Researcher: The target is a sigma factor from Microbacterium.

Target sequence: MTTLAPSPRTGEDDPWAGASALLPRVARGDQLAFAELYDLTAGGMFGLLRGMVDDPLRAEKLLEDVFLDVWTRAASFPGRHGSVASWLYGIARRAAARVEPTGSLEDGSAVA

Starting minibinder: RKLSWRQREKFRKQLLLFALEYPSIAYEFFSSVFNKTTDAEVIYERFKKIAEEVKKKEDEEVNKAIDALIEAYEKIVEED

This is the structural model for those sequences.
Amino acid sequence: MTTLAPSPRTGEDDPWAGASALLPRVARGDQLAFAELYDLTAGGMFGLLRGMVDDPLRAEKLLEDVFLDVWTRAASFPGRHGSVASWLYGIARRAAARVEPTGSLEDGSAVA
Amino acid sequence: RKLSWRQREKFRKQLLLFALEYPSIAYEFFSSVFNKTTDAEVIYERFKKIAEEVKKKEDEEVNKAIDALIEAYEKIVEED
């Protein structure tokens, strides 16, 4: 499954819609935009990372890595061709792969 | 005393904002301070120890930013 199913959406479709306007500002080095982006998205990103790894403390470490990647990659956000949620999910998957060279990454599915 | 998720989240945000200006220094904090623990006293002692070593190598502007991080941590811990 290469595409994460979209998060359940009710009403506005994308709880991170405001984040798309923030990403160009983040790409220009706007730290206030970065802080707003973090506030808007970090909880959901943590939930995604918790689905990828077992250890909650490891998921917290990955959350840090994700947002550092967001800072460095914001200029690469496709804008009109991508959703913020899909773009952030891609960053989360890359961060989890870098920290988990073996074993633990296979816990991306439910674990017994 | 263990920090709650909310307390760790608040401090993580502050450390990330610091990292935007001082990424290599922030890496030293990220890699050590929270390692395998949520205990507030252990985190504080690690944070202070790393900060002291970094301050020996950095200028006053960086040192003020590090002091602000320590103060933010102290306030976050006091909220509970």

Modeller: All structures and binding changes here are computed predictions, not experimental observations.

Researcher: With Leu17Ala + Phe34Val, is the binder predicted to be stronger or weaker?

Modeller: Far weaker, with no reliable bound structure. In the starting design, our first parent, Leu17 on the binder's first helix rests against target Ala35, while Phe34 on its second helix grazes target Glu64. Both mutations remove hydrophobic bulk, which could weaken the interface or the binder's own fold.

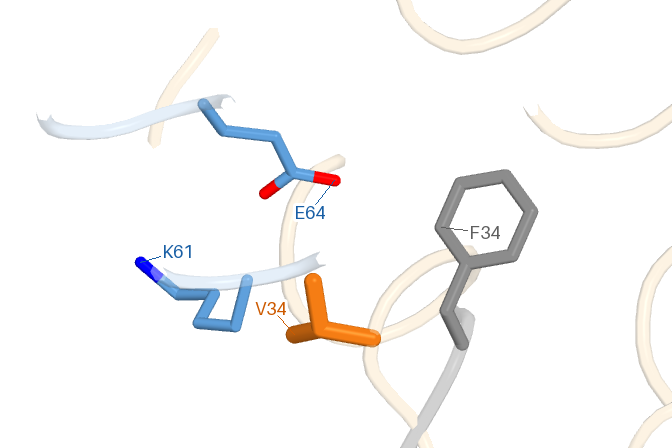
Phe34Val is overlaid on the parent's pose near Lys61 and Glu64, with the old side chain gray, the new one orange and target residues blue. Dashes in these pictures mark polar contacts in a single prediction; the discussion ignores those that don't recur across predictions.

Researcher: Is Ala19Val + Glu21Gly predicted to be beneficial, detrimental or neutral?

Modeller: Neutral, so the parent stays. Val19 sits against target Leu68, which alanine only brushed, while Gly21 gives up a hydrogen bond to target Gln31. The changes may cancel, or each may matter little.

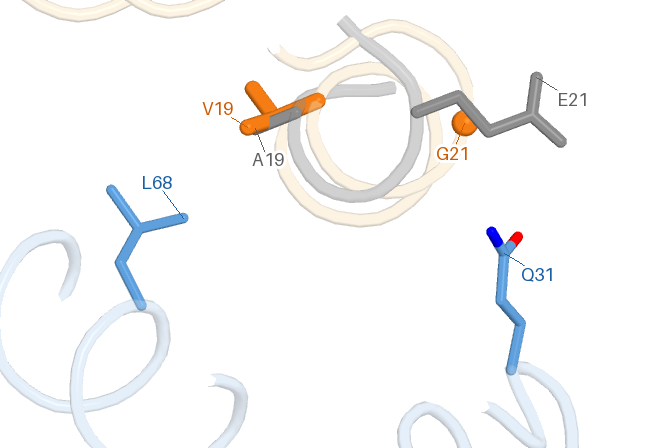
Glu21Gly and Ala19Val are shown with target Gln31 and Leu68.

Researcher: Should Leu17Asp + Glu21Asp bind worse than the parent?

Modeller: Yes, far worse by prediction, and no dependable pose emerges. Position 21 has already tolerated glycine, so I suspect Asp17, which puts a charge where leucine covered the nonpolar target Ala35.

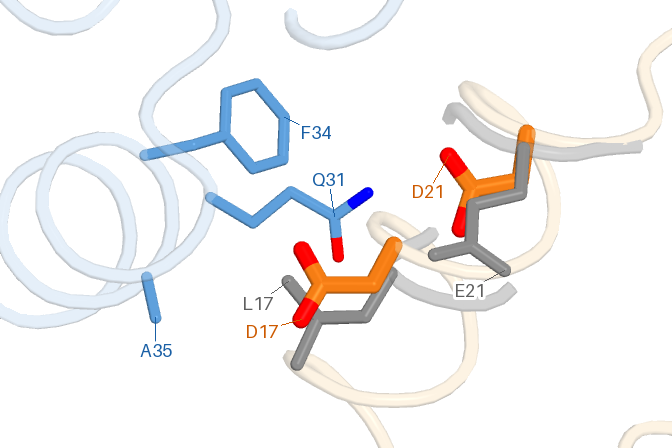
Leu17Asp and Glu21Asp are overlaid on the parent's pose near target Gln31, Phe34 and Ala35.

Researcher: Does Lys13Val + Phe30Asn lose predicted affinity?

Modeller: Yes, a great deal, and its placement on the target becomes uncertain. Binder Lys13 lay along target Ala35 and Tyr38 and formed a salt bridge with Asp39, which valine cannot do. On the second helix, Asn30 also offers less surface than the ring that met target Glu64. Either loss could be responsible.

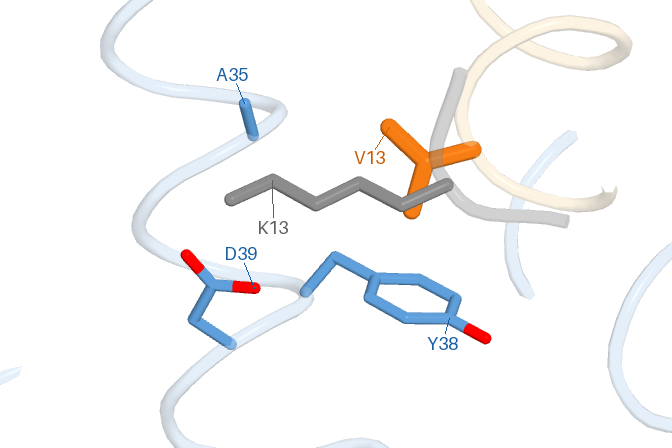
Lys13Val is shown with target Ala35, Tyr38 and Asp39.

Researcher: Does Phe30Arg improve or worsen binding?

Modeller: It improves predicted binding, and this design becomes the parent. Phenylalanine merely leaned on target Glu64. Arginine keeps that contact, reaches Leu68 and forms salt bridges with Glu64 and Asp65. A long, positively tipped side chain seems well matched to an acidic patch beside a leucine.

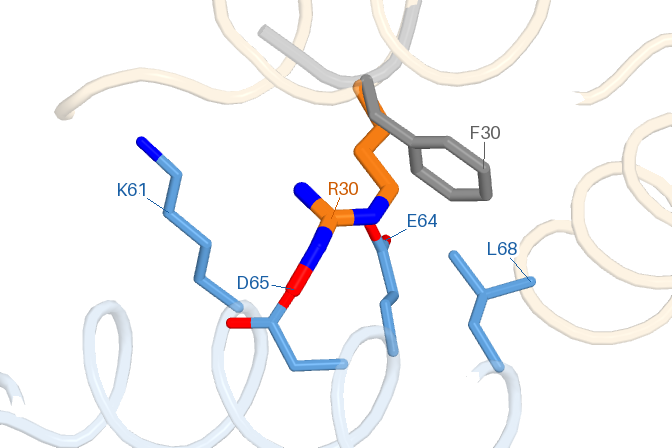
Phe30Arg is shown with target Lys61, Glu64, Asp65 and Leu68.

Researcher: Does Leu20Glu + Ser31Ala leave affinity intact?

Modeller: No, predicted affinity drops sharply, leaving no convincing complex. Binder Leu20 nestled among target Gln31, Phe34 and Trp71, whereas Ser31 had no steady contact. The likelier cause is glutamate, since burying a charge against aromatic rings is costly.

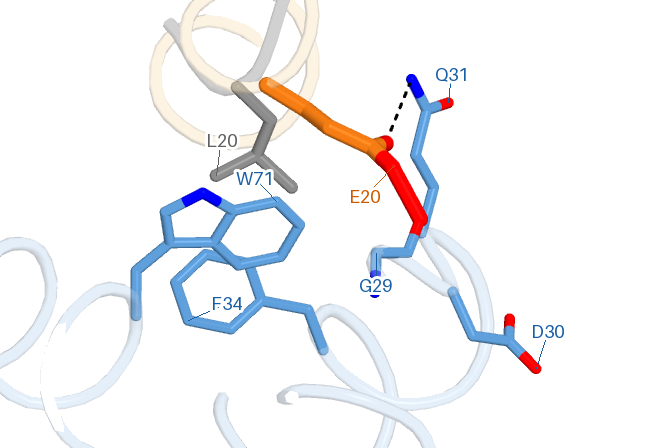
Leu20Glu is shown with target residues including Gln31, Phe34 and Trp71.

Researcher: Would Leu16Ile make a stronger or weaker binder?

Modeller: Neither; it is predicted to be comparable, and the parent is kept. Like leucine, Ile16 contacts target Phe34, Tyr38, Glu64 and Phe67. It lets go of Leu68, but binder Ala19 picks that up. This largely hydrophobic site apparently accepts either shape.

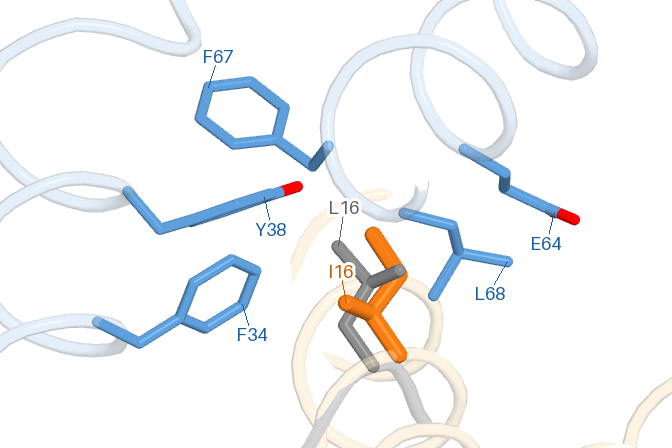
Leu16Ile is shown with target Phe34, Tyr38, Glu64, Phe67 and Leu68.

Researcher: Which label fits Leu20Met: beneficial, detrimental or neutral?

Modeller: Detrimental, in the prediction. Methionine retains target Gln31, Phe34 and Trp71 and adds Gly29, while binder Arg30 gains a backbone hydrogen bond with target Lys61. Those contacts don't explain the decline, though a flexible chain may cost more to hold in place than leucine.

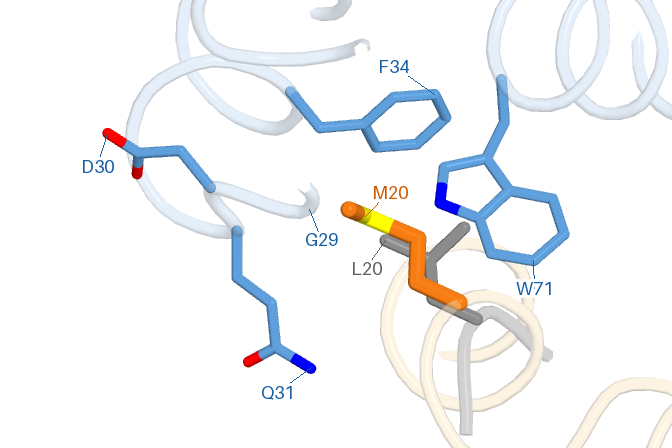
Leu20Met is shown with target residues including Gly29, Gln31, Phe34 and Trp71.

Researcher: Would you expect Leu17Tyr + Arg30Ala to bind worse than the parent?

Modeller: Yes, I expect much worse binding, with no trustworthy pose. Ala30 cannot make arginine's salt bridges to target Glu64 and Asp65, and Tyr17 may be too bulky against target Ala35. Their effects can't be separated.

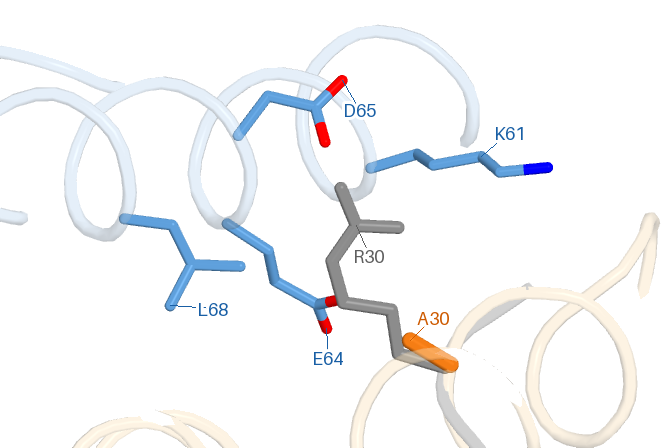
Arg30Ala is overlaid on the parent's pose near target Lys61, Glu64, Asp65 and Leu68.

Researcher: Does Glu21Asp + Val77Ala lose affinity?

Modeller: No, it gains predicted affinity and becomes the parent. Asp21 keeps the hydrogen bond to target Gln31 with a shorter side chain. Position 77, on the binder's fourth helix, has no steady target contact before or after, and binder Trp5 eases away from target Glu60. None of this accounts for the gain, but tolerance of Asp21 strengthens the earlier suspicion of Asp17.

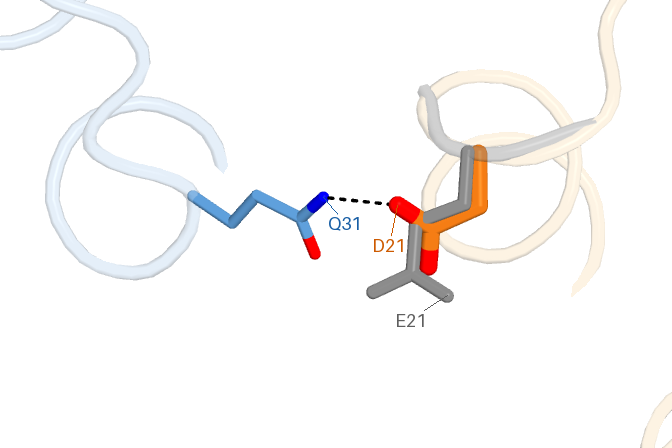
Glu21Asp is shown with target Gln31.

Researcher: Does Trp5Tyr + Arg8Lys improve or worsen binding?

Modeller: It worsens predicted binding. Near the start of the first helix, Tyr5 settles against target Phe46, which tryptophan only skimmed in this parent. Lys8 preserves the salt bridge to target Glu60 and lies against that residue. The contacts look no poorer, so the cause is unclear.

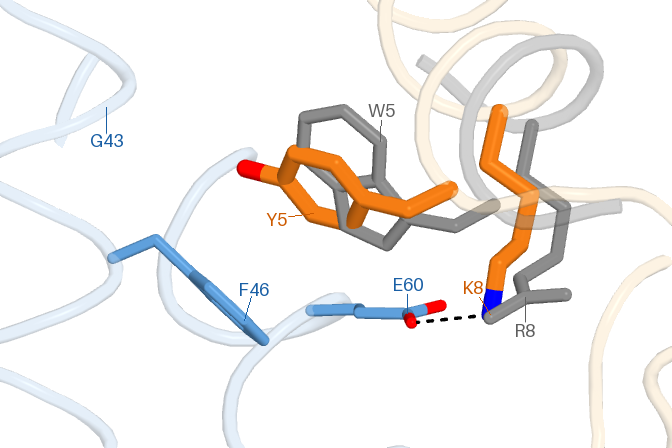
Arg8Lys and Trp5Tyr are shown with target Gly43, Phe46 and Glu60.

Researcher: Is affinity preserved with Leu16Phe + Ala19Phe?

Modeller: No, predicted affinity falls steeply, and the binder finds no well-defined position. Leu16 fitted against target Tyr38, Glu64, Phe67 and Leu68, with Ala19 just reaching Leu68. Isoleucine and valine were tolerated at these respective positions, so rings a helical turn apart probably overcrowd the site.

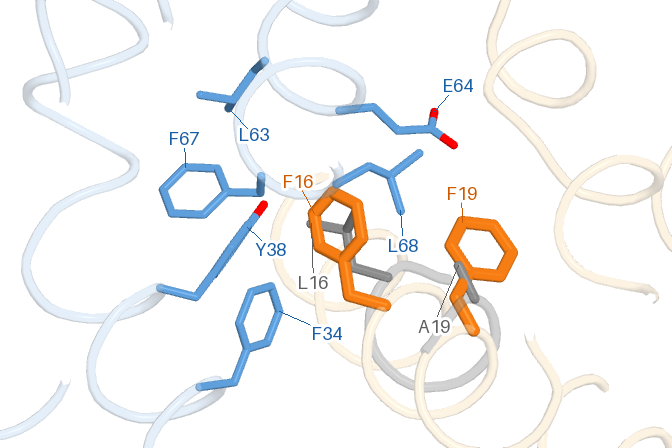
Leu16Phe and Ala19Phe are shown with target residues including Tyr38, Phe67 and Leu68.

Researcher: Is Leu20Phe + Arg30Lys a stronger or weaker binder?

Modeller: Much weaker, as modelled. Phe20 keeps target Trp71 and reaches Gly29 but loses Gln31 and Phe34. Lys30 still bridges to target Asp65, but no longer to Glu64. Binder Trp5 regains target Glu60, apparently too little to compensate. Both mutations give something up, so neither takes the blame alone.

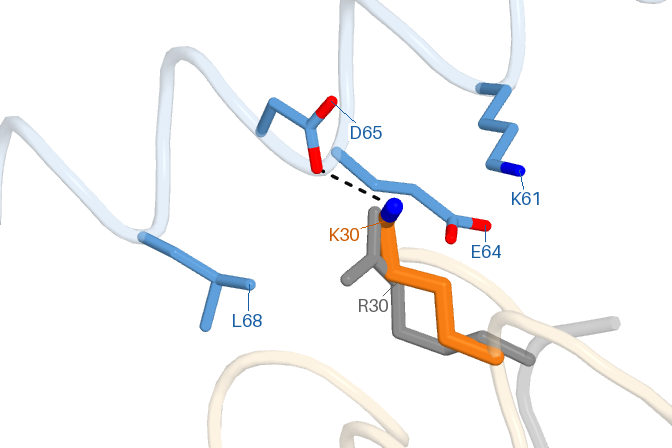
Arg30Lys is shown with target Lys61, Glu64, Asp65 and Leu68.

Researcher: Would you label Leu16Ile + Ser24Asp beneficial, detrimental or neutral?

Modeller: Beneficial by prediction, making it the new parent. Ile16 trades target Leu68 for Phe34, binder Leu17 also reaches that ring, and Ala19 covers Leu68. Position 24, on the second helix, has no steady target contact with either residue. Leu16Ile alone was neutral in an earlier parent, so the gain may come from Asp24 acting indirectly, or from the combination.

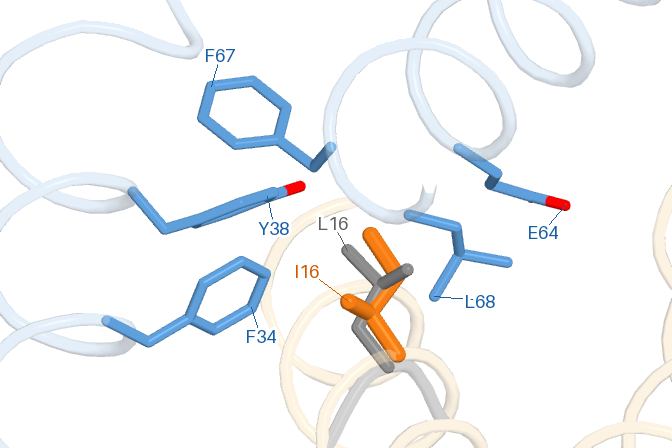
Leu16Ile is shown with target Phe34, Tyr38, Glu64, Phe67 and Leu68.

Researcher: Should Ser32Asn bind worse than the parent?

Modeller: Yes, it is predicted to be far worse. Neither residue at this second-helix position makes steady contact with the target, yet binder Asn35 loses its contact with target Lys61 and its hydrogen bond to Glu64. Perhaps the larger side chain disturbs how that helix sits.

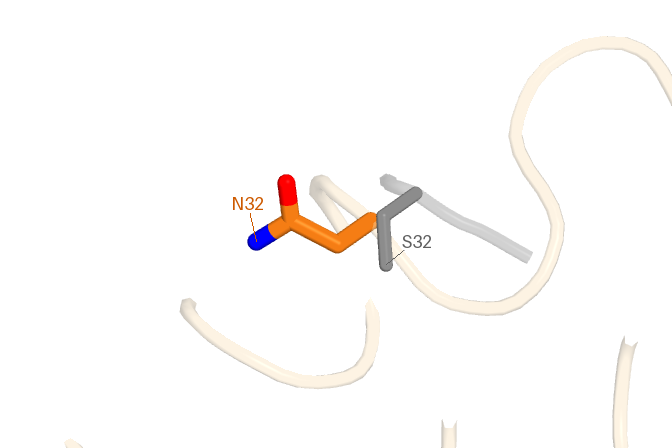
Ser32Asn is shown, with no target residue close enough to draw.

Researcher: Does Glu9Lys + Asp59Gly lose affinity?

Modeller: Yes, predicted affinity is lost, so the parent stands. Binder Lys9 still lies against target Tyr38, but a backbone hydrogen bond replaces the one glutamate made. Position 59 is in a loop with no steady target contact. Binder Arg12 also loses target Leu63, and Asn35 loses Lys61 and Glu64. That suggests a wider shift, which either mutation could cause.

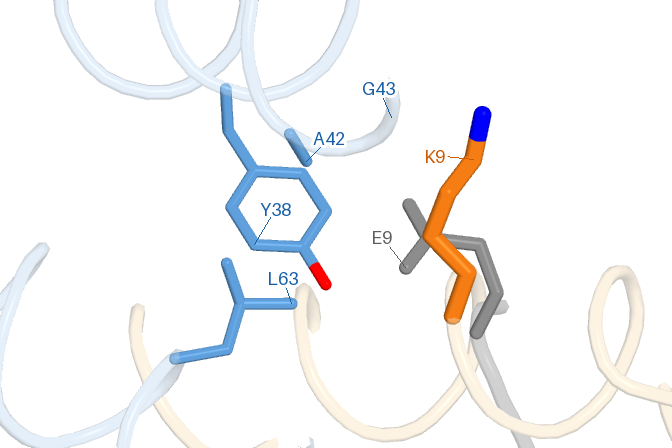
Glu9Lys is shown with target Tyr38, Ala42, Gly43 and Leu63.

Researcher: Which design is best overall?

Modeller: The one carrying Leu16Ile + Glu21Asp + Ser24Asp + Phe30Arg + Val77Ala. It is predicted to bind far better than the start, with a confidently modelled interface.

Final sequence: RKLSWRQREKFRKQLILFALDYPDIAYEFRSSVFNKTTDAEVIYERFKKIAEEVKKKEDEEVNKAIDALIEAYEKIAEED

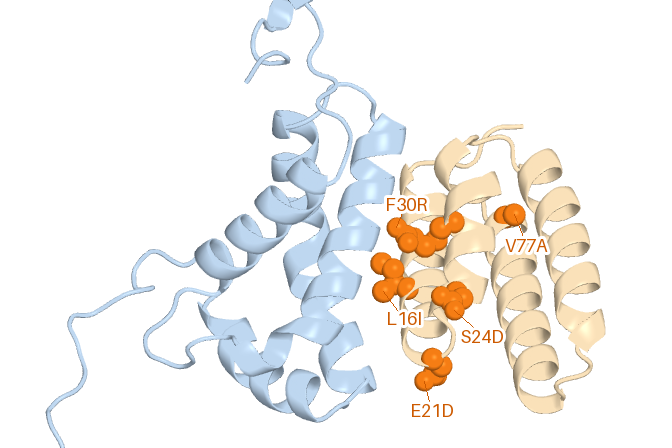
The whole final complex shows the target in pale blue, the binder in pale orange and side chains that differ from the start as orange spheres.

Researcher: What does this target want from a binder?

Modeller: The predictions favor medium-sized aliphatic side chains on the first helix, facing target Phe34, Ala35, Tyr38, Phe67 and Trp71: isoleucine or leucine at 16, and leucine at 17 and 20. A small residue at 19 covers target Leu68.

Around that core, they favor positive charges facing the target's acids. Arg30, bridging Glu64 and Asp65, is the only gain traced to a single mutation. Binder Arg8 and Arg12 pair with target Glu60, Arg12 also with Glu64, and Lys13 with Asp39. Hydrogen bonds link binder Glu9, Asp21 and Asn35 to target Tyr38, Gln31 and Glu64, respectively, while binder Trp5 and Thr38 rest on target Phe46 and Leu57.

The predictions argue against charges or large rings in the hydrophobic core, and against swapping arginines for lysines, although that evidence comes from paired mutations. Single mutations show more directly what to avoid: methionine at 20, and asparagine at 32, even though that position makes no steady contact with the target.